Side-chain changes in a minibinder against a ParD-like antitoxin

Target, a ParD-like antitoxin of a type II toxin-antitoxin system from Alphaproteobacteria: MPRYITLRPDLYEQLRQEASLQNRTIQSQALHWLSIGRAIESSGLYTHADLSALLERFDTETGPEEPT

Starting binder, 82 residues: DPHRVRVSPPRDGALIILGMMISQALRALRRPLERGPVDVDELERTLEEIFRENRDAVGDDEGVIAAFRAFAEALVRFARAD

Structure prediction before any mutation:
């Protein structure tokens, strides 16, 4: 069941700024970070291929300098 | 309540912080890891700085601390291997 937390203002501002940069809602950005945190916490060990895939996932989500 | 974020379990707040730290690390290290040799000492220093900047937000969540440490060790291991 969904629940809510209140983020400290400094953390919320970081979330808001990143969401704006990624053209996401604040909720979508928080869910993106949550998915990353879950993946990292549950893995424990990384192969070279796993790390490369994680970096590519972040490139897809954040985008470098090419907006289109 | 304007700073509320929807989460599922009680630990989702801590996991969001972990994801933010990982995203900061990957953004800072993306080009060095993909393009050329990595200075391992600089890598370690950058990862330590990210942890220190977020230390208050992490608090005493041992799972988040352990997860970030494991990620940092994996990055260092891969940087040394390649």
């Amino acid at each position: 069941m969904p629940r809510y937390i209140t983020l400290r203002p400094d953390l919320y501002e970081q979330l808001r700024q990143e969401a704006s940069l990624q053209n996401r809602t604040i909720q979508s950005q928080a869910l993106h970070w949550l998915s990353i945190g879950r993946a990292i916490e549950s893995s424990g060990l990384y192969t070279h291929a796993d790390l490369s895939a994680l970096l590519e996932r972040f490139d897809t989500e954040t985008g470098p300098e090419e907006p289109t | 309540d304007p700073h509320r974020v929807r989460v599922s379990p009680p630990r989702d707040g801590a996991l969001i912080i972990l994801g933010m730290m990982i995203s900061q690390a990957l953004r800072a290290l993306r080009r060095p890891l993909e393009r050329g040799p990595v200075d391992v000492d600089e890598l370690e220093r950058t990862l330590e700085e990210i942890f220190r900047e977020n230390r208050d937000a992490v608090g005493d969540d041992e799972g988040v601390i352990a997860a970030f440490r494991a990620f940092a060790e994996a990055l260092v291991r891969f940087a040394r291997a390649d």

The site combines an exposed strand, target Arg3 to Thr6, with a largely hydrophobic helical surface. The binder pairs its own strand with the target's and lays its first and third helices against that surface, forming salt bridges to target Glu18, Arg38, Glu41 and Asp59.

All structures and binding effects here are computed, not measured. Each candidate is compared with its parent, the best design up to that point.

1. Q: Does S8P weaken or strengthen binding to the target? A: It weakens predicted binding, so the parent stays. Binder Ser8, in the loop after the strand, only brushes target Met1, Arg3 and Arg38. The candidate cannot be placed reliably on the target. Proline restricts the backbone and removes an amide hydrogen, which may disturb the turn from strand to helix.

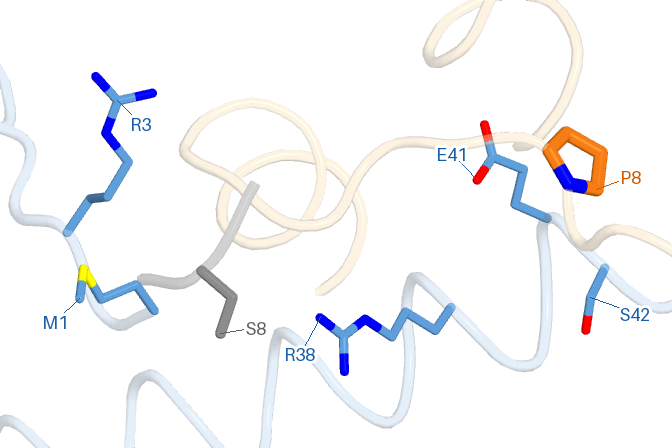
S8P is laid onto the parent's pose near target Met1, Arg3 and Arg38, with the old side chain gray, the new one orange and target residues blue. Each close-up shows one of several predicted models, with close polar atoms joined by dashes; only those that persist from model to model count as bonds in the text.

2. Q: Are H3Y, G63V and F78A worth making together? A: Probably not; binding is predicted to fall. In the parent, His3 hydrogen-bonds backbone to backbone with target Leu7 and rests against target Tyr12, Gly63 has no lasting contact, and Phe78 covers target His48 and Leu51. The new arrangement is uncertain. Losing the phenyl ring from the third helix is a plausible cost, though its effect is not isolated.

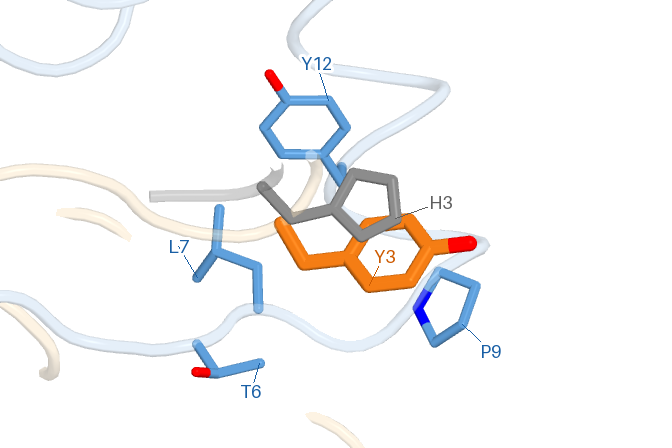
H3Y is shown beside target Leu7, Pro9 and Tyr12.

3. Q: Consider A74V. Does it raise, lower or preserve binding? A: It is predicted to lower it. Ala74, on the binder's third helix, lies against target Tyr46, and no dependable placement emerges with valine. A branched side chain may crowd the tyrosine, and valine also suits a helix less well than alanine.

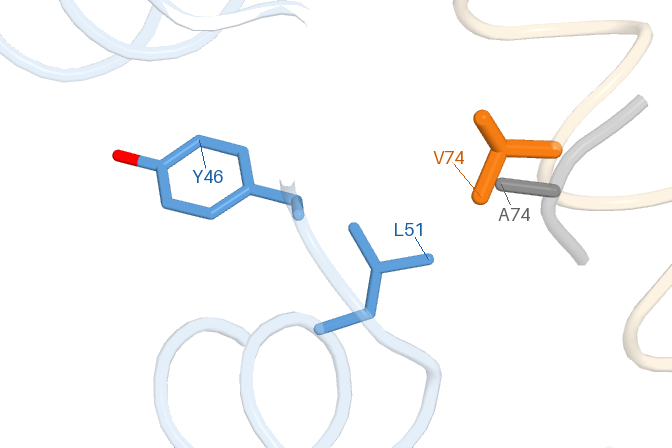
A74V is shown with target Tyr46 and Leu51.

4. Q: Is the candidate with D12F and Q24S a stronger binder? A: No, it is predicted to be weaker. On the parent's first helix, Asp12 touches target Leu34 and forms a salt bridge with Arg38, while binder Gln24 hydrogen-bonds to target Gln14. The new contacts are unresolved, but phenylalanine cannot keep the charge pair and serine may be too short for the hydrogen bond.

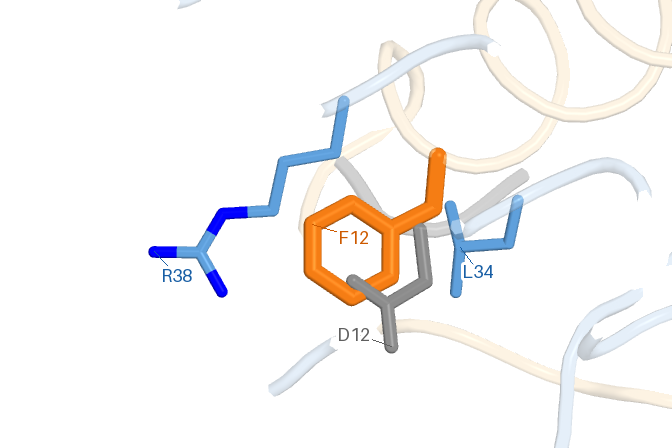
D12F appears next to target Leu34 and Arg38.

5. Q: Would one expect V5W with F71I to bind less well than the parent? A: Yes, weaker binding is expected. Binder Val5 pairs its backbone with target Ile5 and nestles against Leu7 and Tyr12, while binder Phe71 meets target Ile40. The candidate has no trustworthy bound structure. Tryptophan might overfill the space beside the paired strands, or isoleucine might fall short of the ring's reach.

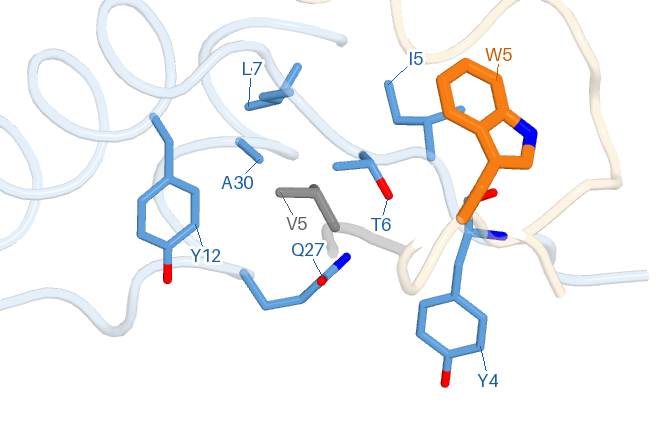
V5W is overlaid on the parent's pose among target Ile5, Leu7 and Tyr12.

6. Q: Do D1S, S23T and A70R weaken or strengthen binding? A: They greatly strengthen predicted binding, and this candidate becomes the parent. Binder position 1 has no steady contact before or after. Ser23 grazes target Trp33, whereas Thr23 also skims target Ile36 and Phe58. Ala70 has no stable partner, but Arg70 lightly reaches target Glu41, Gly44, Leu45 and Tyr46. Elsewhere, binder Phe71 gains packing against target Leu51, and binder Asp61 nears the like-charged target Glu41. The two helices may seat better, but these modest contacts do not fully explain so large a gain, and no single change can take the credit.

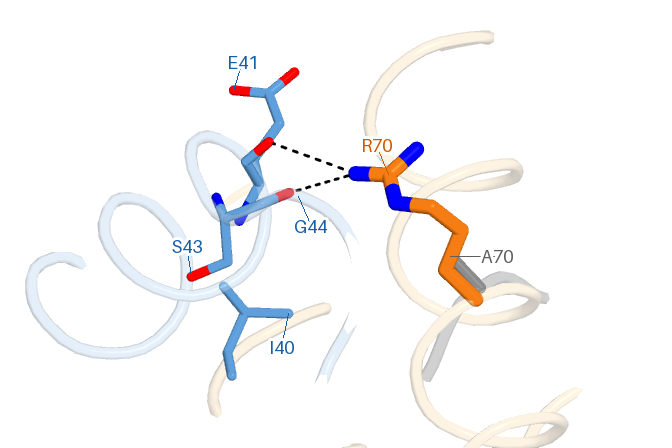
A70R is shown near target Ile40, Glu41, Ser43 and Gly44.

7. Q: Is R27V worth making? A: Probably not; binding is predicted to fall sharply. Arg27, on the binder's first helix, forms a salt bridge with target Glu18 and leans on target Phe58. With valine, the binder's position is in doubt. Arginine offers both a charge and a long chain to lay against a ring, and losing the two probably accounts for the drop.

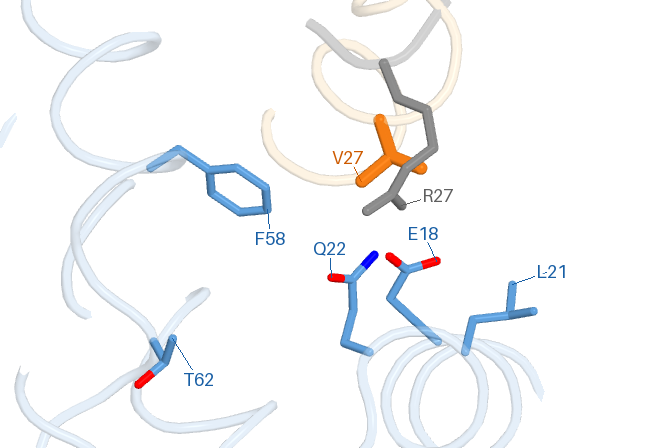
R27V is shown with target Glu18, Gln22 and Phe58.

8. Q: Consider G19Q, I22V and L75W. Do they raise, lower or preserve binding? A: They lower predicted binding greatly. The parent's Gly19 just meets target Trp33, Ile36 and Gly37, its Ile22 fits against target Ile36 and Ile40, and its Leu75 contacts target Leu51. No reliable complex results. Glutamine and tryptophan may add bulk where there is little room, while valine trims a hydrophobic contact; any of these could contribute.

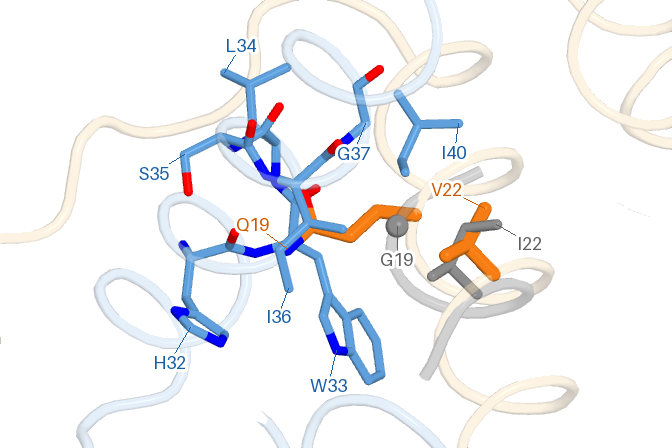
G19Q and I22V are laid onto the parent's pose beside target Trp33, Ile36, Gly37 and Ile40.

9. Q: Is the candidate with R70Y and F71W a stronger binder? A: No, it is modelled as far weaker. Binder Arg70 skirts target Glu41 and Gly44 to Tyr46, and binder Phe71 sits against target Tyr46 and Leu51. Where the replacements would lie is unclear. Two bulky neighboring rings may be more than this part of the site can accommodate.

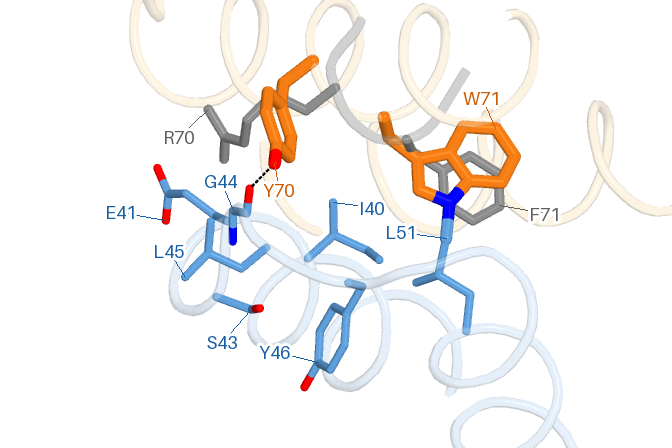
R70Y and F71W appear with target Ile40, Glu41, Tyr46 and Leu51.

10. Q: Would one expect D82Q to bind less well than the parent? A: No, better binding is expected, and the change is carried forward. The binder's last residue makes no steady target contact as either aspartate or glutamine, so contacts do not explain the gain. Removing a negative charge near the end of a helix could help indirectly.

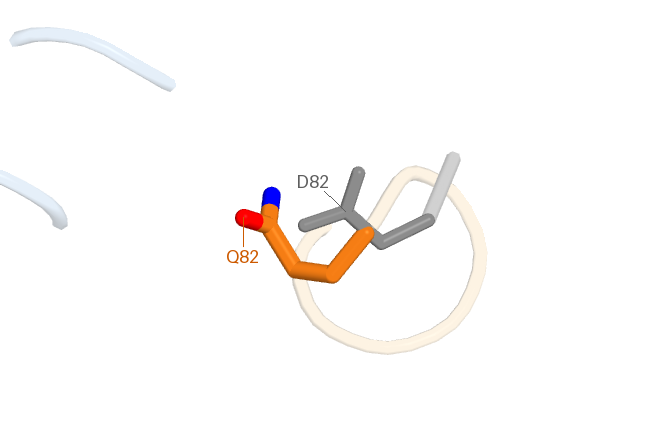
D82Q is shown with no target residue close enough to draw.

11. Q: Do H3L, I16E and G19I weaken or strengthen binding? A: They severely weaken predicted binding. The parent's His3 engages target Leu7 and Tyr12, its Ile16 presses against target Trp33 and Leu34, and its Gly19 lies close to the same target helix. The candidate finds no convincing placement. Glutamate would put a charge against hydrophobic side chains, and isoleucine in place of glycine might push the helices apart, but their effects cannot be separated.

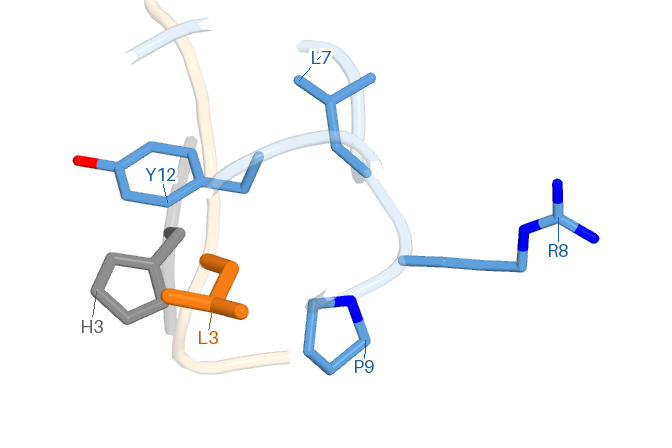
H3L is shown near target Leu7, Arg8, Pro9 and Tyr12.

12. Q: Are I22P, Q24N and F78A worth making together? A: Probably not; a large loss of binding is predicted. The parent's Ile22 contacts target Ile36 and Ile40, its Gln24 lightly meets target Gln14, and its Phe78 spans target His48, Leu51 and Leu55. The new contacts cannot be assigned with confidence. Proline may distort the first helix while alanine strips packing from the third. Both candidates containing F78A so far fare worse, though neither tests it alone.

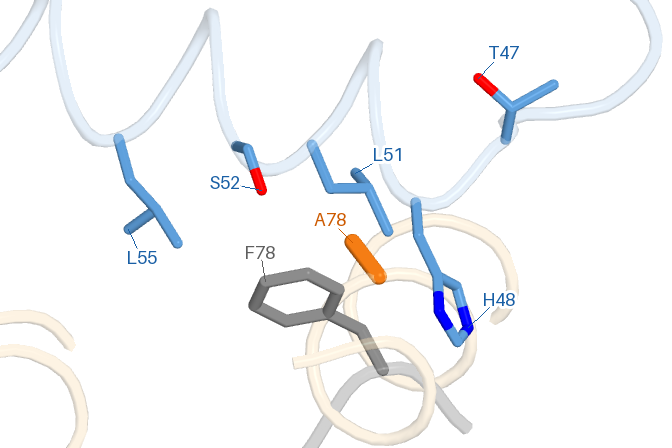
F78A is overlaid on the parent's pose near target His48, Leu51 and Leu55.

13. Q: Consider L15V with A74M. Does the pair raise, lower or preserve binding? A: It lowers computed binding steeply. Binder Leu15 reaches target Leu34, Arg38 and Glu41, and binder Ala74 abuts target Tyr46. The candidate's bound geometry is uncertain. Valine may leave a gap at position 15, and methionine may crowd position 74, which would agree with the result for A74V.

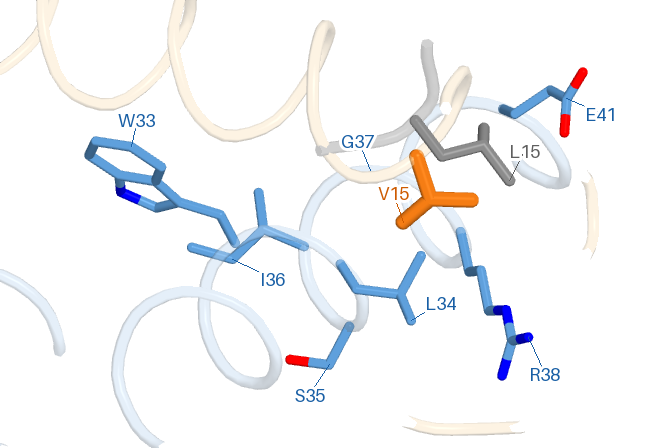
L15V is laid onto the parent's pose beside target Leu34, Arg38 and Glu41.

14. Q: Is the candidate with H3L and A67L a stronger binder? A: No, it is predicted to be much weaker. Binder Leu3 keeps the backbone bond to target Leu7 and the contact with Tyr12, and adds target Pro9. Binder Leu67, like the alanine it replaces, meets target Ile40 and Glu41. Nearby, binder Leu15 gains target Gly37 and binder Asp61 is no longer close to target Glu41, but binder Leu18 and Phe71 lose their packing against target Glu41 and Tyr46, respectively. A larger residue at 67 may shift the third helix, although the contacts do not clearly explain the size of the loss.

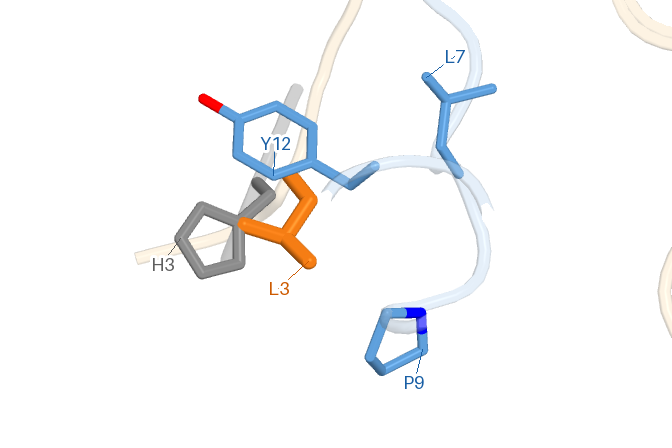
H3L appears beside target Leu7, Pro9 and Tyr12.

15. Q: Would one expect R4V, I22F and D56Y to bind less well than the parent? A: Yes, far weaker binding is expected. Binder Val4 retains the contact with target Tyr4. Binder Phe22 keeps target Ile36 and Ile40 and adds Leu54, and binder Tyr56 lies against target Arg8, which aspartate only grazes. However, binder Phe71 loses contact with target Ile40 and Leu54. One possible reading is that the new ring at 22 displaces Phe71 from a shared patch.

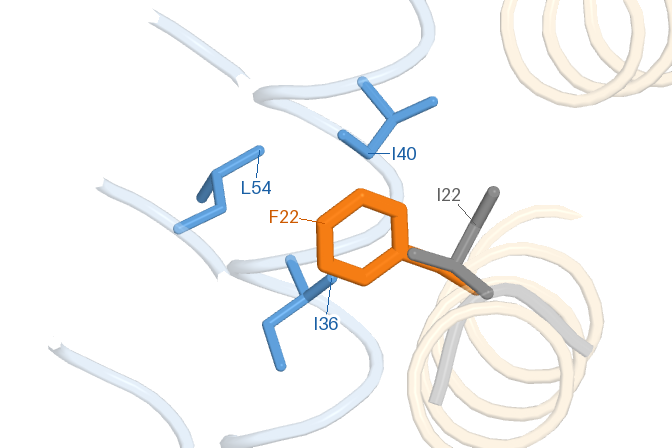
I22F is shown with target Ile36, Ile40 and Leu54.

16. Q: Do R4I, G19Y and F78I weaken or strengthen binding? A: They are predicted to weaken it greatly. The parent's Arg4 lies along target Tyr4, its Gly19 brushes target Trp33, Ile36 and Gly37, and its Phe78 covers target His48, Leu51 and Leu55. This candidate cannot be positioned with confidence. The same holds with glutamine or isoleucine at 19, which suggests there is little room for a side chain, though each comes with other changes.

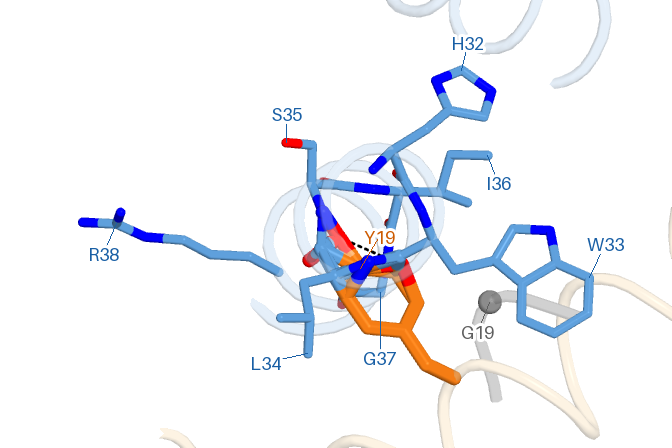
G19Y is shown near target Trp33, Ile36 and Gly37.

17. Q: Are H3D and P9N worth making together? A: Probably, yes. A gain in binding is predicted, and both changes are kept. Binder Asp3 preserves the backbone bond to target Leu7 but gives up histidine's packing against target Tyr12. Binder Pro9 has no steady contact, whereas Asn9 lightly touches target Arg3 and Arg38. A more flexible, polar loop may help, but the contacts do not reveal which change matters.

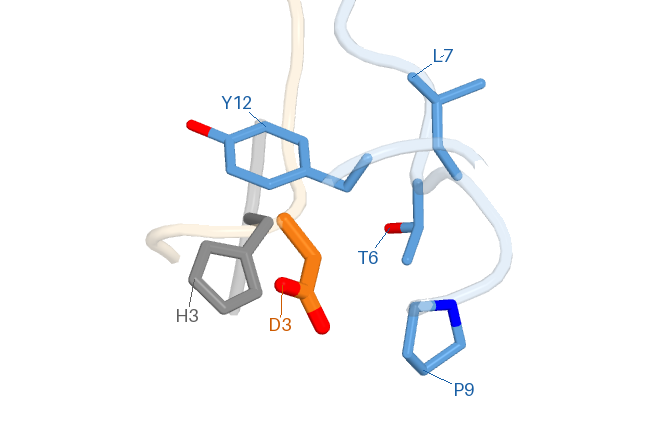
H3D is shown with target Thr6, Leu7, Pro9 and Tyr12.

The best design carries D1S, H3D, P9N, S23T, A70R and D82Q. Its interface is modelled with confidence, and it is predicted to bind far better than the start.

Final binder: SPDRVRVSNPRDGALIILGMMITQALRALRRPLERGPVDVDELERTLEEIFRENRDAVGDDEGVIAAFRRFAEALVRFARAQ

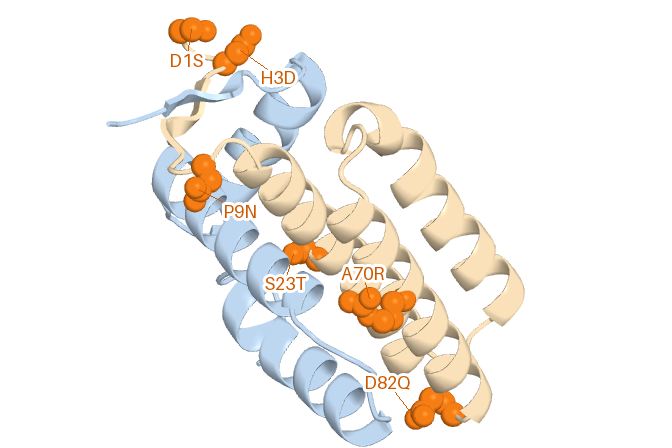
The final complex shows the target in pale blue and the binder in pale orange, with side chains that differ from the start as orange spheres.

The predictions favor a binder that pairs with the target's strand and fits closely against its helices. Binder positions 3, 5 and 7 make backbone hydrogen bonds to target Leu7, Ile5 and Arg3, with compact valines at 5 and 7. On the first helix, aliphatic Leu15, Ile16, Leu18 and Ile22 cover the target from Trp33 to Glu41, while binder Thr23 and Leu26 meet target Phe58. Complementary charges border this core: binder Arg11, Asp12, Arg27, Arg30 and Asp56 pair with target Glu41, Arg38, Glu18, Asp59 and Arg8, respectively. Of these, Arg27 has the most direct support.

On the third helix, the predictions favor alanine at 67 and 74, phenylalanine at 71 and 78 around target Leu51, and an arginine at 70 that hydrogen-bonds to the backbone of target Ser43 and Gly44. They disfavor proline at 8 or 22, added bulk at 5, 19, 22, 67 or 74, a charge at 16, smaller side chains at 15 or 78, and broken salt bridges. Much of this rests on combined changes, so the firmest warnings concern S8P, A74V and R27V.